Designing a nanobody against a Flavobacterium DUF4296 domain-containing protein

The target is a DUF4296 domain-containing protein from Flavobacterium, possibly a single domain of it: MKTGLALLSFLFLLTSCKDTGISKPKNLIEEDKMVDIIYDLALLEGIKVHNPANLQNVNSNEFVCKKYKIDSLQFVKSTQFYASDISNYKKMYEEVGKRIEKNKSYLDSIESKANKK

The starting nanobody, numbered sequentially rather than by an antibody scheme: QVQLQESGGGLVQAGGSLRLSCAASGNTLGIIFTGWYRQAPGKEREFVAGIFLGLTLYADSVKGRFTISRDNAKNTVYLQMNSLKPEDTAVYYCAATGLSRLTNYWGQGTQVTVSS

Structure prediction before any mutation:
């Protein structure tokens, strides 16, 4: 699998999104929900990377659409819209990272308390 | 540490049904995926069905025939296998993945044999 394919798609989106031409979709996925989706996808990819036998046949787009009950076109257009603002898109990914670390810290704290007795 | 114990395997005729169980014990908090894999002799281990972040997932080869479910009170995941075919013959492994390390815990496996 080439990791560069996502970068090429991202570059195409940037060249398609001139400074004044793109309006937000009418059914734009709310930003908070989009962050939730990215978080789930990060976990899915993390599982696939750490265990090559795991979940390899799970299509990420199909997974998202089923779980969140959204249309595939809706998801694509929402992604394109958020990606057109690179600064905000980066902040959304940073929020995903913070959620992962927060959840790990919480689980470590609970495990530490259980081990004290 | 999480321990997984499979049960419910056996010999069944084609068209028959089996129900596999995977009981989890130990520190199960933070488990984000629990599922089933299978490995036939001479083949690579393959995904069968799983529950990931609340969504059930199925391999194409088992959709409509297999159903995964979970009993949270018992920390147990079930695989109901209907309309079994000889090609479903394999050792079935339970797996679980925790958020902290994103690596799998594996059960010992249970043999499922489907005769024609």
């Amino acid at each position: 699998m080439k990791t560069g394919l996502a970068l090429l798609s991202f570059l195409f989106l940037l060249t398609s999104c001139k400074d004044t031409g793109i309006s937000k979709p009418k059914n734009l996925i709310e930003e908070d929900k989009m962050v939730d989706i990215i978080y789930d996808l990060a976990l899915l990819e993390g599982i696939k990377v750490h265990n090559p036998a795991n979940l390899q046949n799970v299509n990420s787009n199909e997974f998202v659409c089923k779980k969140y009950k959204i249309d595939s076109l809706q998801f694509v257009k929402s992604t394109q819209f958020y990606a057109s603002d690179i600064s905000n898109y980066k902040k959304m990914y940073e929020e995903v990272g913070k959620r992962i670390e927060k959840n790990k810290s919480y689980l470590d704290s609970i495990e530490s308390k259980a081990n004290k007795k | 540490q999480v321990q997984l114990q499979e049960s419910g395997g056996g010999l069944v005729q084609a068209g028959g049904s089996l129900r596999l169980s995977c009981a989890a014990s130990g520190n199960t908090l933070g488990i984000i995926f629990t599922g089933w894999y299978r490995q036939a002799p001479g083949k690579e281990r393959e995904f069968v069905a799983g529950i990931f972040l609340g969504l059930t997932l199925y391999a194409d080869s088992v959709k409509g025939r297999f159903t995964i479910s979970r009993d949270n009170a018992k920390n147990t995941v079930y695989l109901q296998m209907n309309s079994l075919k000889p090609e479903d013959t394999a050792v079935y492994y339970c797996a679980a993945t925790g958020l902290s390390r994103l690596t799998n815990y594996w059960g010992q496996g249970t043999q499922v044999t489907v005769s024609s």

All structures and effects on binding described here come from computational prediction, not from laboratory measurement.

Mutant 1 carries N104M in the binder's CDR3, where Asn104 hydrogen-bonds to target Asn54. With this edit, would the nanobody become a poorer binder?

Result: Yes, it is predicted to be a far poorer one, and the starting design remains the baseline. The mutant cannot be placed reliably on the target. Methionine lacks asparagine's hydrogen-bonding amide, which suggests that this site needs a polar side chain.

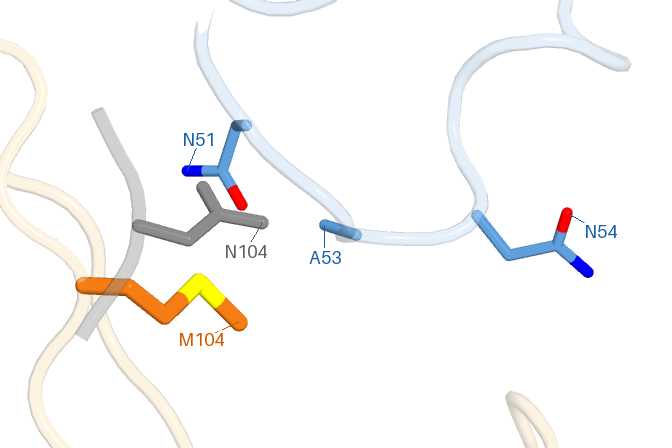
N104M near target Asn51, Ala53 and Asn54, with the old side chain in gray, the new one in orange and target residues in blue. The close-ups each come from a single predicted structure, whose polar contacts are dashed; only those that persist from model to model count as bonds in the text.

Mutant 2 carries L102A. In the binder's CDR3, Leu102 rests against target Gly46 and His50. What does this edit do to binding?

Result: It severely impairs predicted binding and is dropped. No dependable bound arrangement emerges. Glycine leaves a shallow spot on the target helix, which leucine can probably fill and alanine is too short to reach.

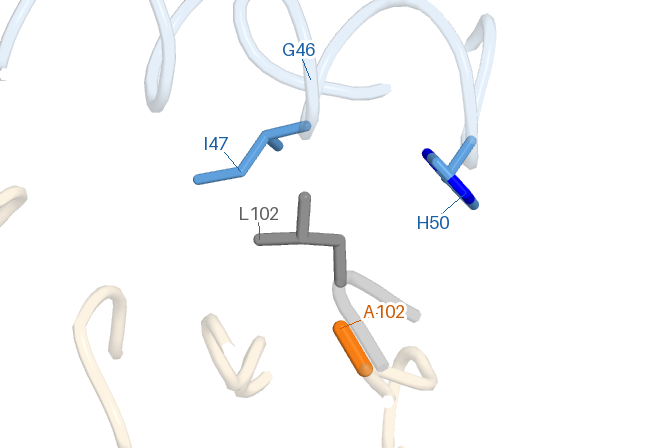
L102A, laid onto the earlier design's pose, beside target Gly46, Ile47 and His50.

Mutant 3 carries L102T, replacing the same binder leucine that meets target Gly46 and His50. Does threonine tend to improve or spoil binding?

Result: It is predicted to spoil it badly, so Leu102 stays. Again the binder's placement is uncertain. Threonine is short and partly polar, so both edits here point to a need for leucine's hydrophobic reach.

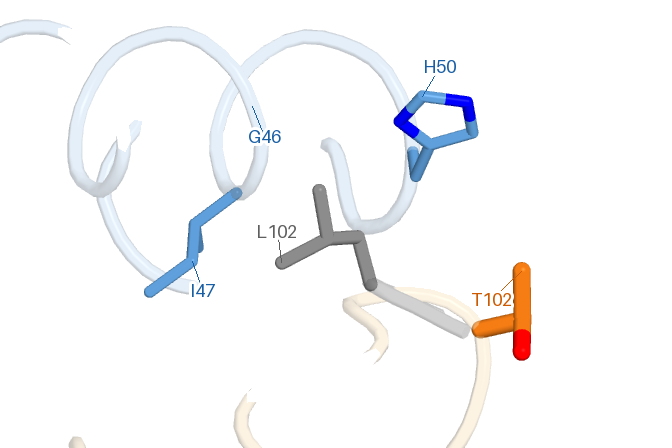
L102T with target Gly46, Ile47 and His50.

Mutant 4 concerns the binder's CDR1, where Leu29 touches target Leu107. Suppose L29Y is present. Would binding be poorer?

Result: Yes, predicted binding is poorer, and the baseline stands. Tyr29 keeps the contact with target Leu107 and also reaches Ile110, so the contacts do not explain the decline. One possibility is that its hydroxyl is poorly suited to this nonpolar patch.

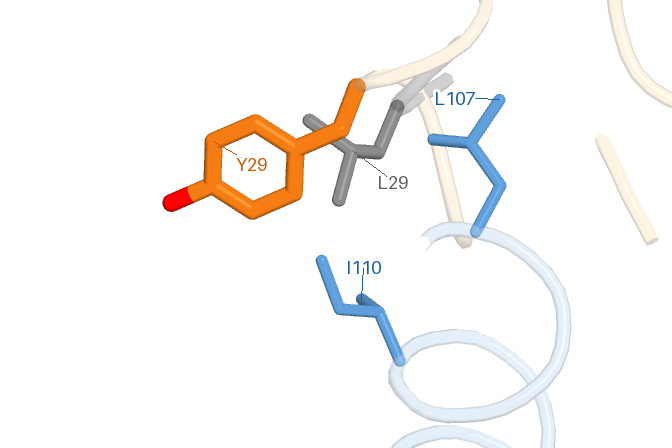
L29Y beside target Leu107 and Ile110.

Mutant 5 carries G30Y. The binder's Gly30, also in CDR1, only grazes target Leu107. How does the edit affect binding?

Result: It greatly impairs modelled binding and is discarded. There is no trustworthy complex from which to read new contacts. The ring may not fit, or the loop may need a backbone shape that glycine adopts more easily than other residues.

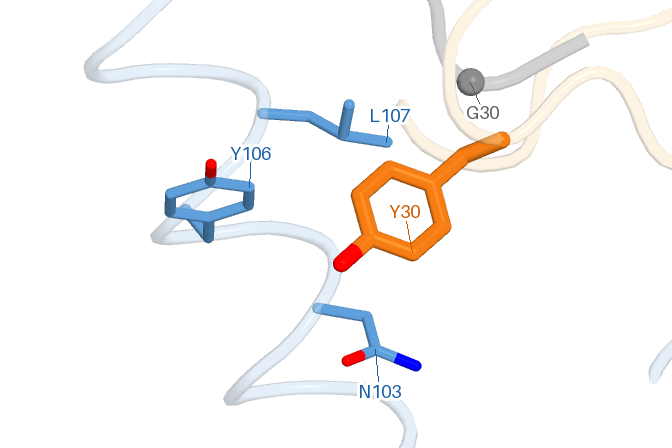
G30Y near target Asn103, Tyr106 and Leu107.

Mutant 6 carries L55S in CDR2, where the binder's Leu55 lies against target Phe63 and Lys66. Is this likely to improve binding or spoil it?

Result: It is predicted to improve it, and this mutant becomes the baseline. Ser55 keeps target Phe63 but releases Lys66. Elsewhere, binder Tyr37, Phe47 and Phe52 gain contacts with target Ala53, Val58 and Asp40, respectively, while binder Leu53 loses target Leu43. A small polar residue may let the surrounding surface settle more comfortably against the target.

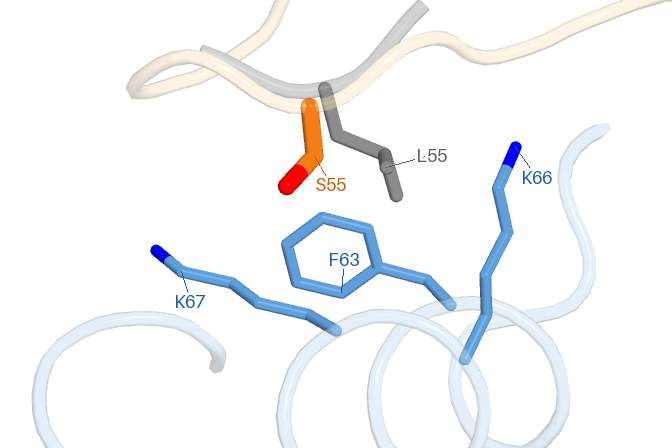
L55S with target Phe63, Lys66 and Lys67.

Mutant 7 adds S100K in CDR3, where binder Ser100 hydrogen-bonds to target Asp108. Would this make a poorer binder?

Result: No, the prediction is a better one, and S100K joins the baseline. Lys100 lies along target Leu107 and forms salt bridges with Asp108 and Glu111. Backbone hydrogen bonds also appear between binder residues 102 and 104 and target Asn51. Lysine plausibly suits this helix because its hydrocarbon stem covers the leucine while its positive tip reaches the acidic residues.

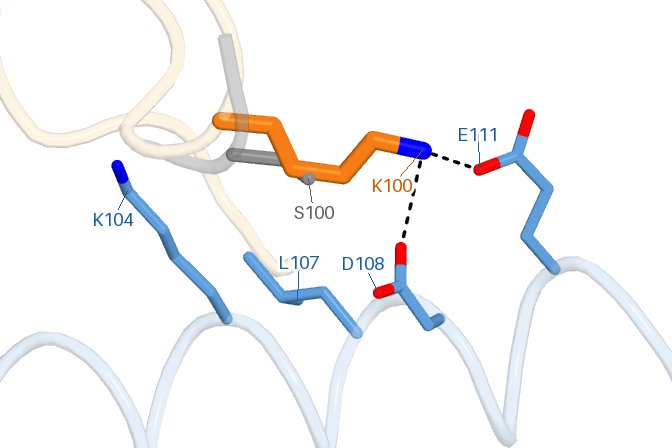
S100K beside target Lys104, Leu107, Asp108 and Glu111.

Mutant 8 carries F33L. In CDR1, binder Phe33 sits against target Ile47 and Leu55. What does leucine do to binding?

Result: It enhances computed binding and is carried forward. Leu33 touches the same target residues, while binder Leu57 gains target Val58 and binder Leu29 loses target Leu107. The unchanged partners leave the cause unclear, though a smaller hydrophobic side chain may fit them more easily than a rigid ring.

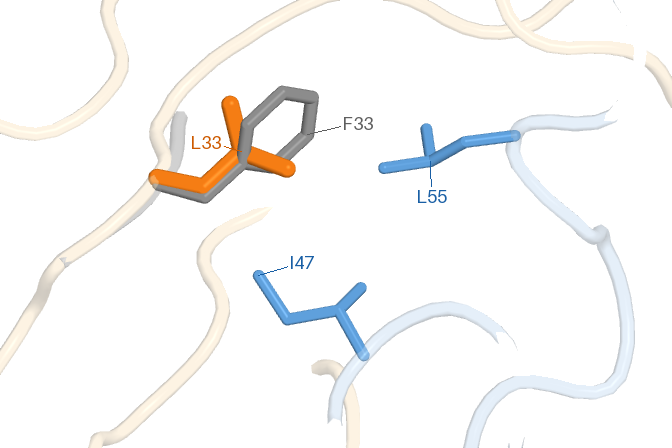
F33L with target Ile47 and Leu55.

Mutant 9 carries L99P. The binder's Leu99, in CDR3, nestles among target Leu43, Asn103, Lys104 and Leu107. Does proline tend to improve or spoil binding?

Result: It spoils predicted binding severely, and the baseline is unchanged. Pro99 retains only target Leu107. Its compact ring probably cannot span the helical surfaces that leucine bridges, and its restricted backbone may also distort the loop.

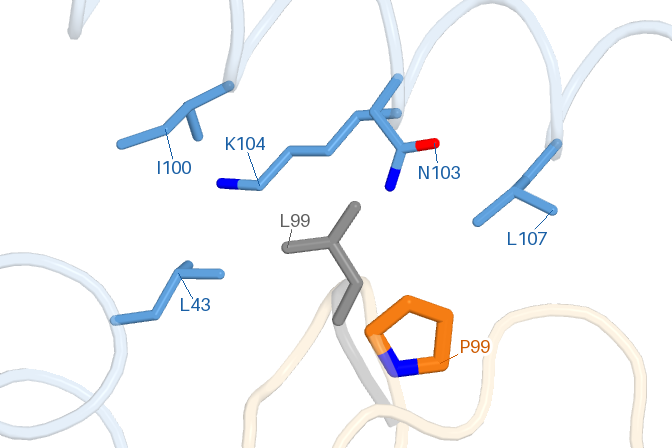
L99P among target Leu43, Ile100, Asn103, Lys104 and Leu107.

Mutant 10 revisits binder Asn104, which now hydrogen-bonds to target Asn51. Suppose N104E is present. Would the nanobody bind less well?

Result: No, it is expected to bind about as well as before, and the baseline keeps Asn104. Glu104 hydrogen-bonds to target Asn51 and Asn54, consistent with a polar site. Binder Leu29 and Leu102 gain contacts while Ile32 and Thr97 lose some, so the changes may cancel.

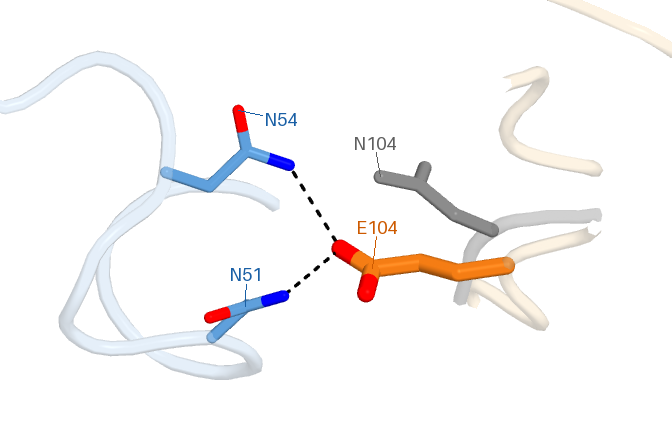
N104E beside target Asn51 and Asn54.

Mutant 11 combines K100S and N104D in CDR3. Binder Lys100 touches target Leu107 and pairs with Asp108 and Glu111, while binder Asn104 hydrogen-bonds to target Asn51. What do these edits do to binding?

Result: Together they impair predicted binding, and neither is kept. Asp104 preserves the bond to target Asn51, but Ser100 only brushes target Lys104, Leu107 and Asp108. Given mutant 7, the lost salt bridges are a likely contributor, although the aspartate's own effect cannot be separated.

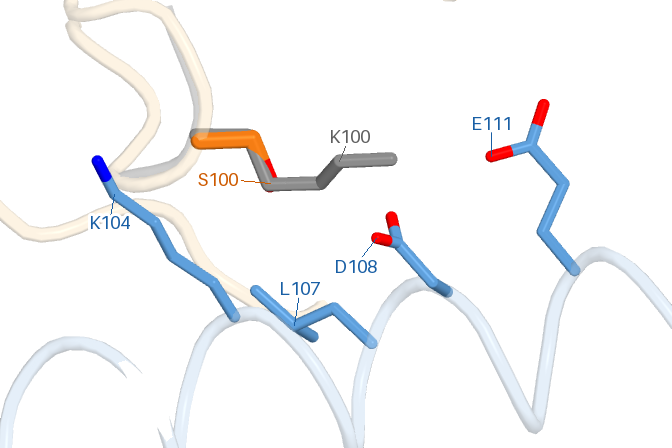
K100S with target Lys104, Leu107, Asp108 and Glu111.

Mutant 12 combines T56P and N104E. Binder Thr56, in CDR2, lightly touches target Phe63 and Lys66, and binder Asn104 bonds to target Asn51. Does the pair tend to improve or spoil binding?

Result: It improves modelled binding, and both edits enter the baseline. Pro56 only grazes target Phe63, and Glu104 hydrogen-bonds to target Asn51 and Asn54. Other contacts shift as in mutant 10, with an added one between binder Ala59 and target Asn57. Since N104E alone makes little difference, proline appears to matter, either by itself or with the glutamate. It may steady CDR2 in a useful shape.

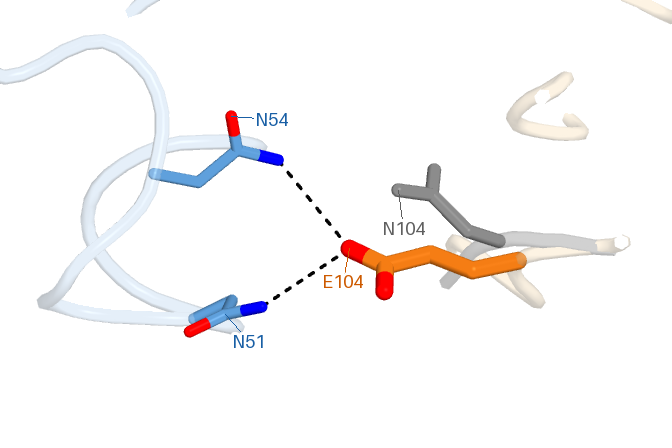
N104E in mutant 12, with target Asn51 and Asn54.

Mutant 13 carries L29F. Binder Leu29 now contacts target Leu107 and Ile110. Would phenylalanine make this a poorer binder?

Result: No, it is predicted to be about as good, and Leu29 stays. Phe29 touches target Ile110 but not Leu107. A nonpolar ring seems tolerable here, which fits the idea that tyrosine's hydroxyl is unwelcome, though the two edits are made on different baselines.

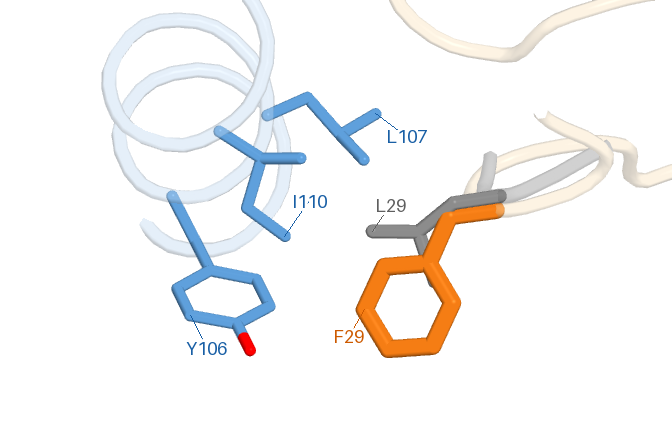
L29F near target Tyr106, Leu107 and Ile110.

Mutant 14 carries L99W, at the binder leucine surrounded by target Leu43, Asn103, Lys104 and Leu107. How does tryptophan affect binding?

Result: It impairs predicted binding and is not kept. Trp99 retains target Leu43, Asn103 and Leu107 and trades Lys104 for Ile100. Binder Phe52, Leu53 and Lys100 lose contact with target Asp40, Tyr39 and Lys104, respectively. The bulky ring probably nudges other parts of the interface apart.

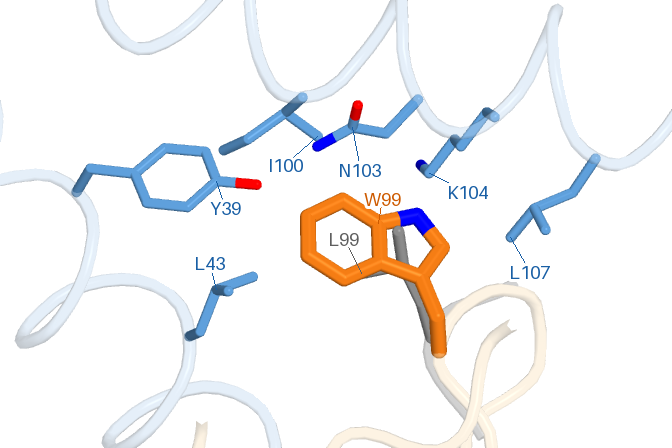
L99W among target Tyr39, Leu43, Ile100, Asn103, Lys104 and Leu107.

Mutant 15 carries Y58F in CDR2, where binder Tyr58 makes only glancing contact with target Asn57 and Val58. Does removing the hydroxyl improve or spoil binding?

Result: It seems to do neither in the prediction, so the baseline stands. Phe58 skims the same residues, suggesting that the hydroxyl contributes little to the interface.

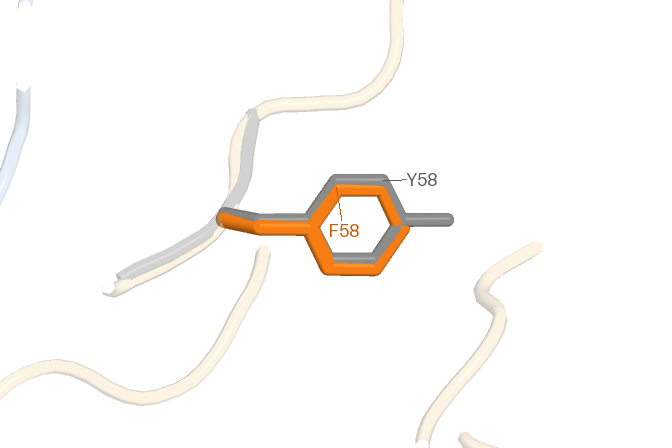
Y58F, with no target residue close enough to be drawn.

Mutant 16 combines F52S and E104D. Binder Phe52, in CDR2, contacts target Asp40, Leu43, Leu44, Ile47 and Phe63, while binder Glu104 hydrogen-bonds to target Asn51 and Asn54. With both edits present, would binding be poorer?

Result: Yes, computed binding is far poorer, and both are dropped. Ser52 scarcely reaches target Leu44 and Phe63, and Asp104 has no consistent partner. Binder Leu53 and Asp60 lose contacts too. Removing the ring probably uncovers a largely hydrophobic patch, and the shorter acid may fall short of the asparagines, but the loss cannot be assigned to either edit alone.

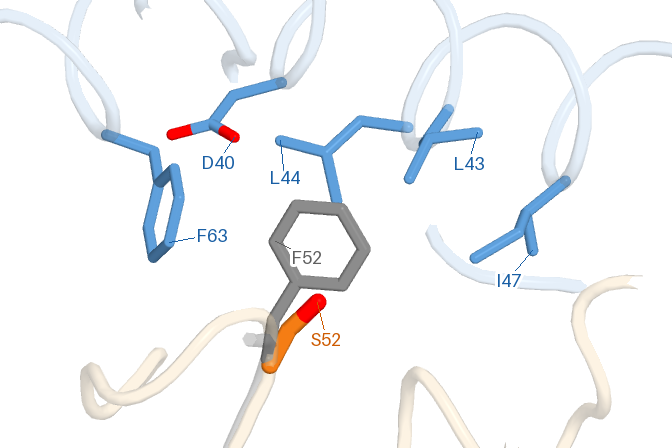
F52S with target Asp40, Leu43, Leu44, Ile47 and Phe63.

Mutant 17 carries L57F. In CDR2, binder Leu57 leans on target Val58 and Phe63. What does this edit do to binding?

Result: It impairs modelled binding, and Leu57 stays. Phe57 keeps the same partners, but hydrogen bonds from binder framework residues Tyr37 and Phe47 to target Asn54 and Asn57 disappear, as does the contact between binder Leu53 and target Leu43. Making room for the ring may shift these neighbours out of position.

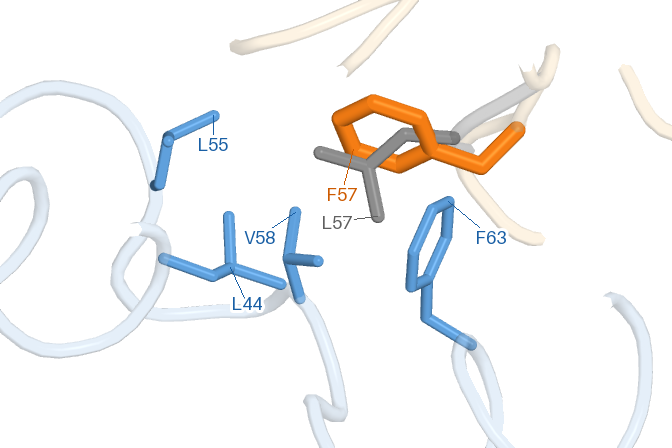
L57F near target Leu44, Leu55, Val58 and Phe63.

Mutant 18 carries R101H in CDR3, where binder Arg101 just brushes target His50. Is histidine likely to improve binding or spoil it?

Result: It is predicted to do neither, and the baseline keeps Arg101. His101 makes the same faint contact, so this side chain probably plays little part in the interface.

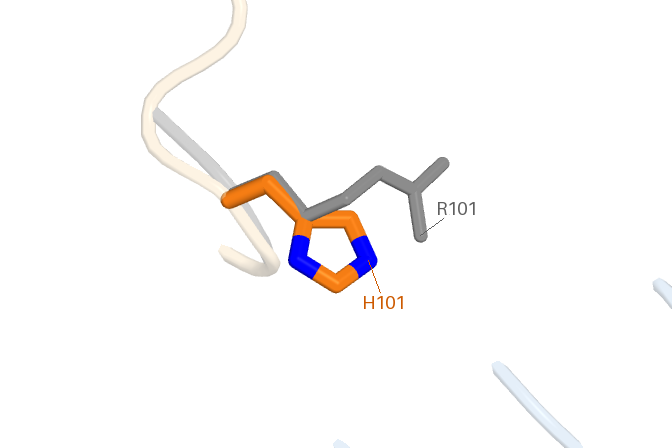
R101H, with no target residue near enough to be shown.

The best design overall is mutant 12, which carries F33L, L55S, T56P, S100K and N104E and is predicted to bind far better than the starting nanobody. Its sequence: QVQLQESGGGLVQAGGSLRLSCAASGNTLGIILTGWYRQAPGKEREFVAGIFLGSPLYADSVKGRFTISRDNAKNTVYLQMNSLKPEDTAVYYCAATGLKRLTEYWGQGTQVTVSS

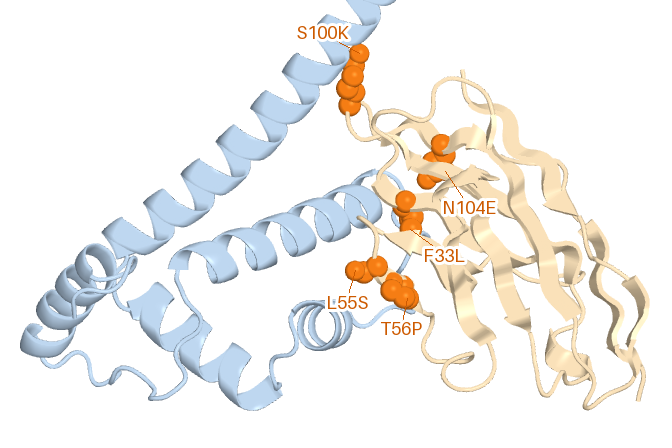
The whole final complex, with the target in pale blue, the binder in pale orange and the side chains that differ from the start as orange spheres.

Against this target, the predictions favor a well-fitted hydrophobic centre. Binder Phe52 covers the patch around target Leu43, Leu44, Ile47 and Phe63, although it is never edited alone. Leucine is the preferred residue among those tried at binder positions 33, 57, 99 and 102, with Leu99 bridging target Leu43 and Leu107, and Leu102 lying over target Gly46 and His50.

Around that centre, they favor lysine at binder position 100, facing target Asp108 and Glu111, and a hydrogen-bonding glutamate or asparagine at binder position 104, facing target Asn51 and Asn54. In the binder's CDR2, they favor a small serine at 55 and proline at 56, the latter seen only alongside Glu104. Binder position 29 accepts leucine or phenylalanine, and positions 58 and 101 tolerate the edits tried.

In the binder, the predictions argue against shortening Leu102, against proline at 99 or methionine at 104, and against tyrosine at 29 or 30. They also disfavor the F52S and E104D pair, and large rings at 57 or 99, which keep local contacts while others are lost across the interface.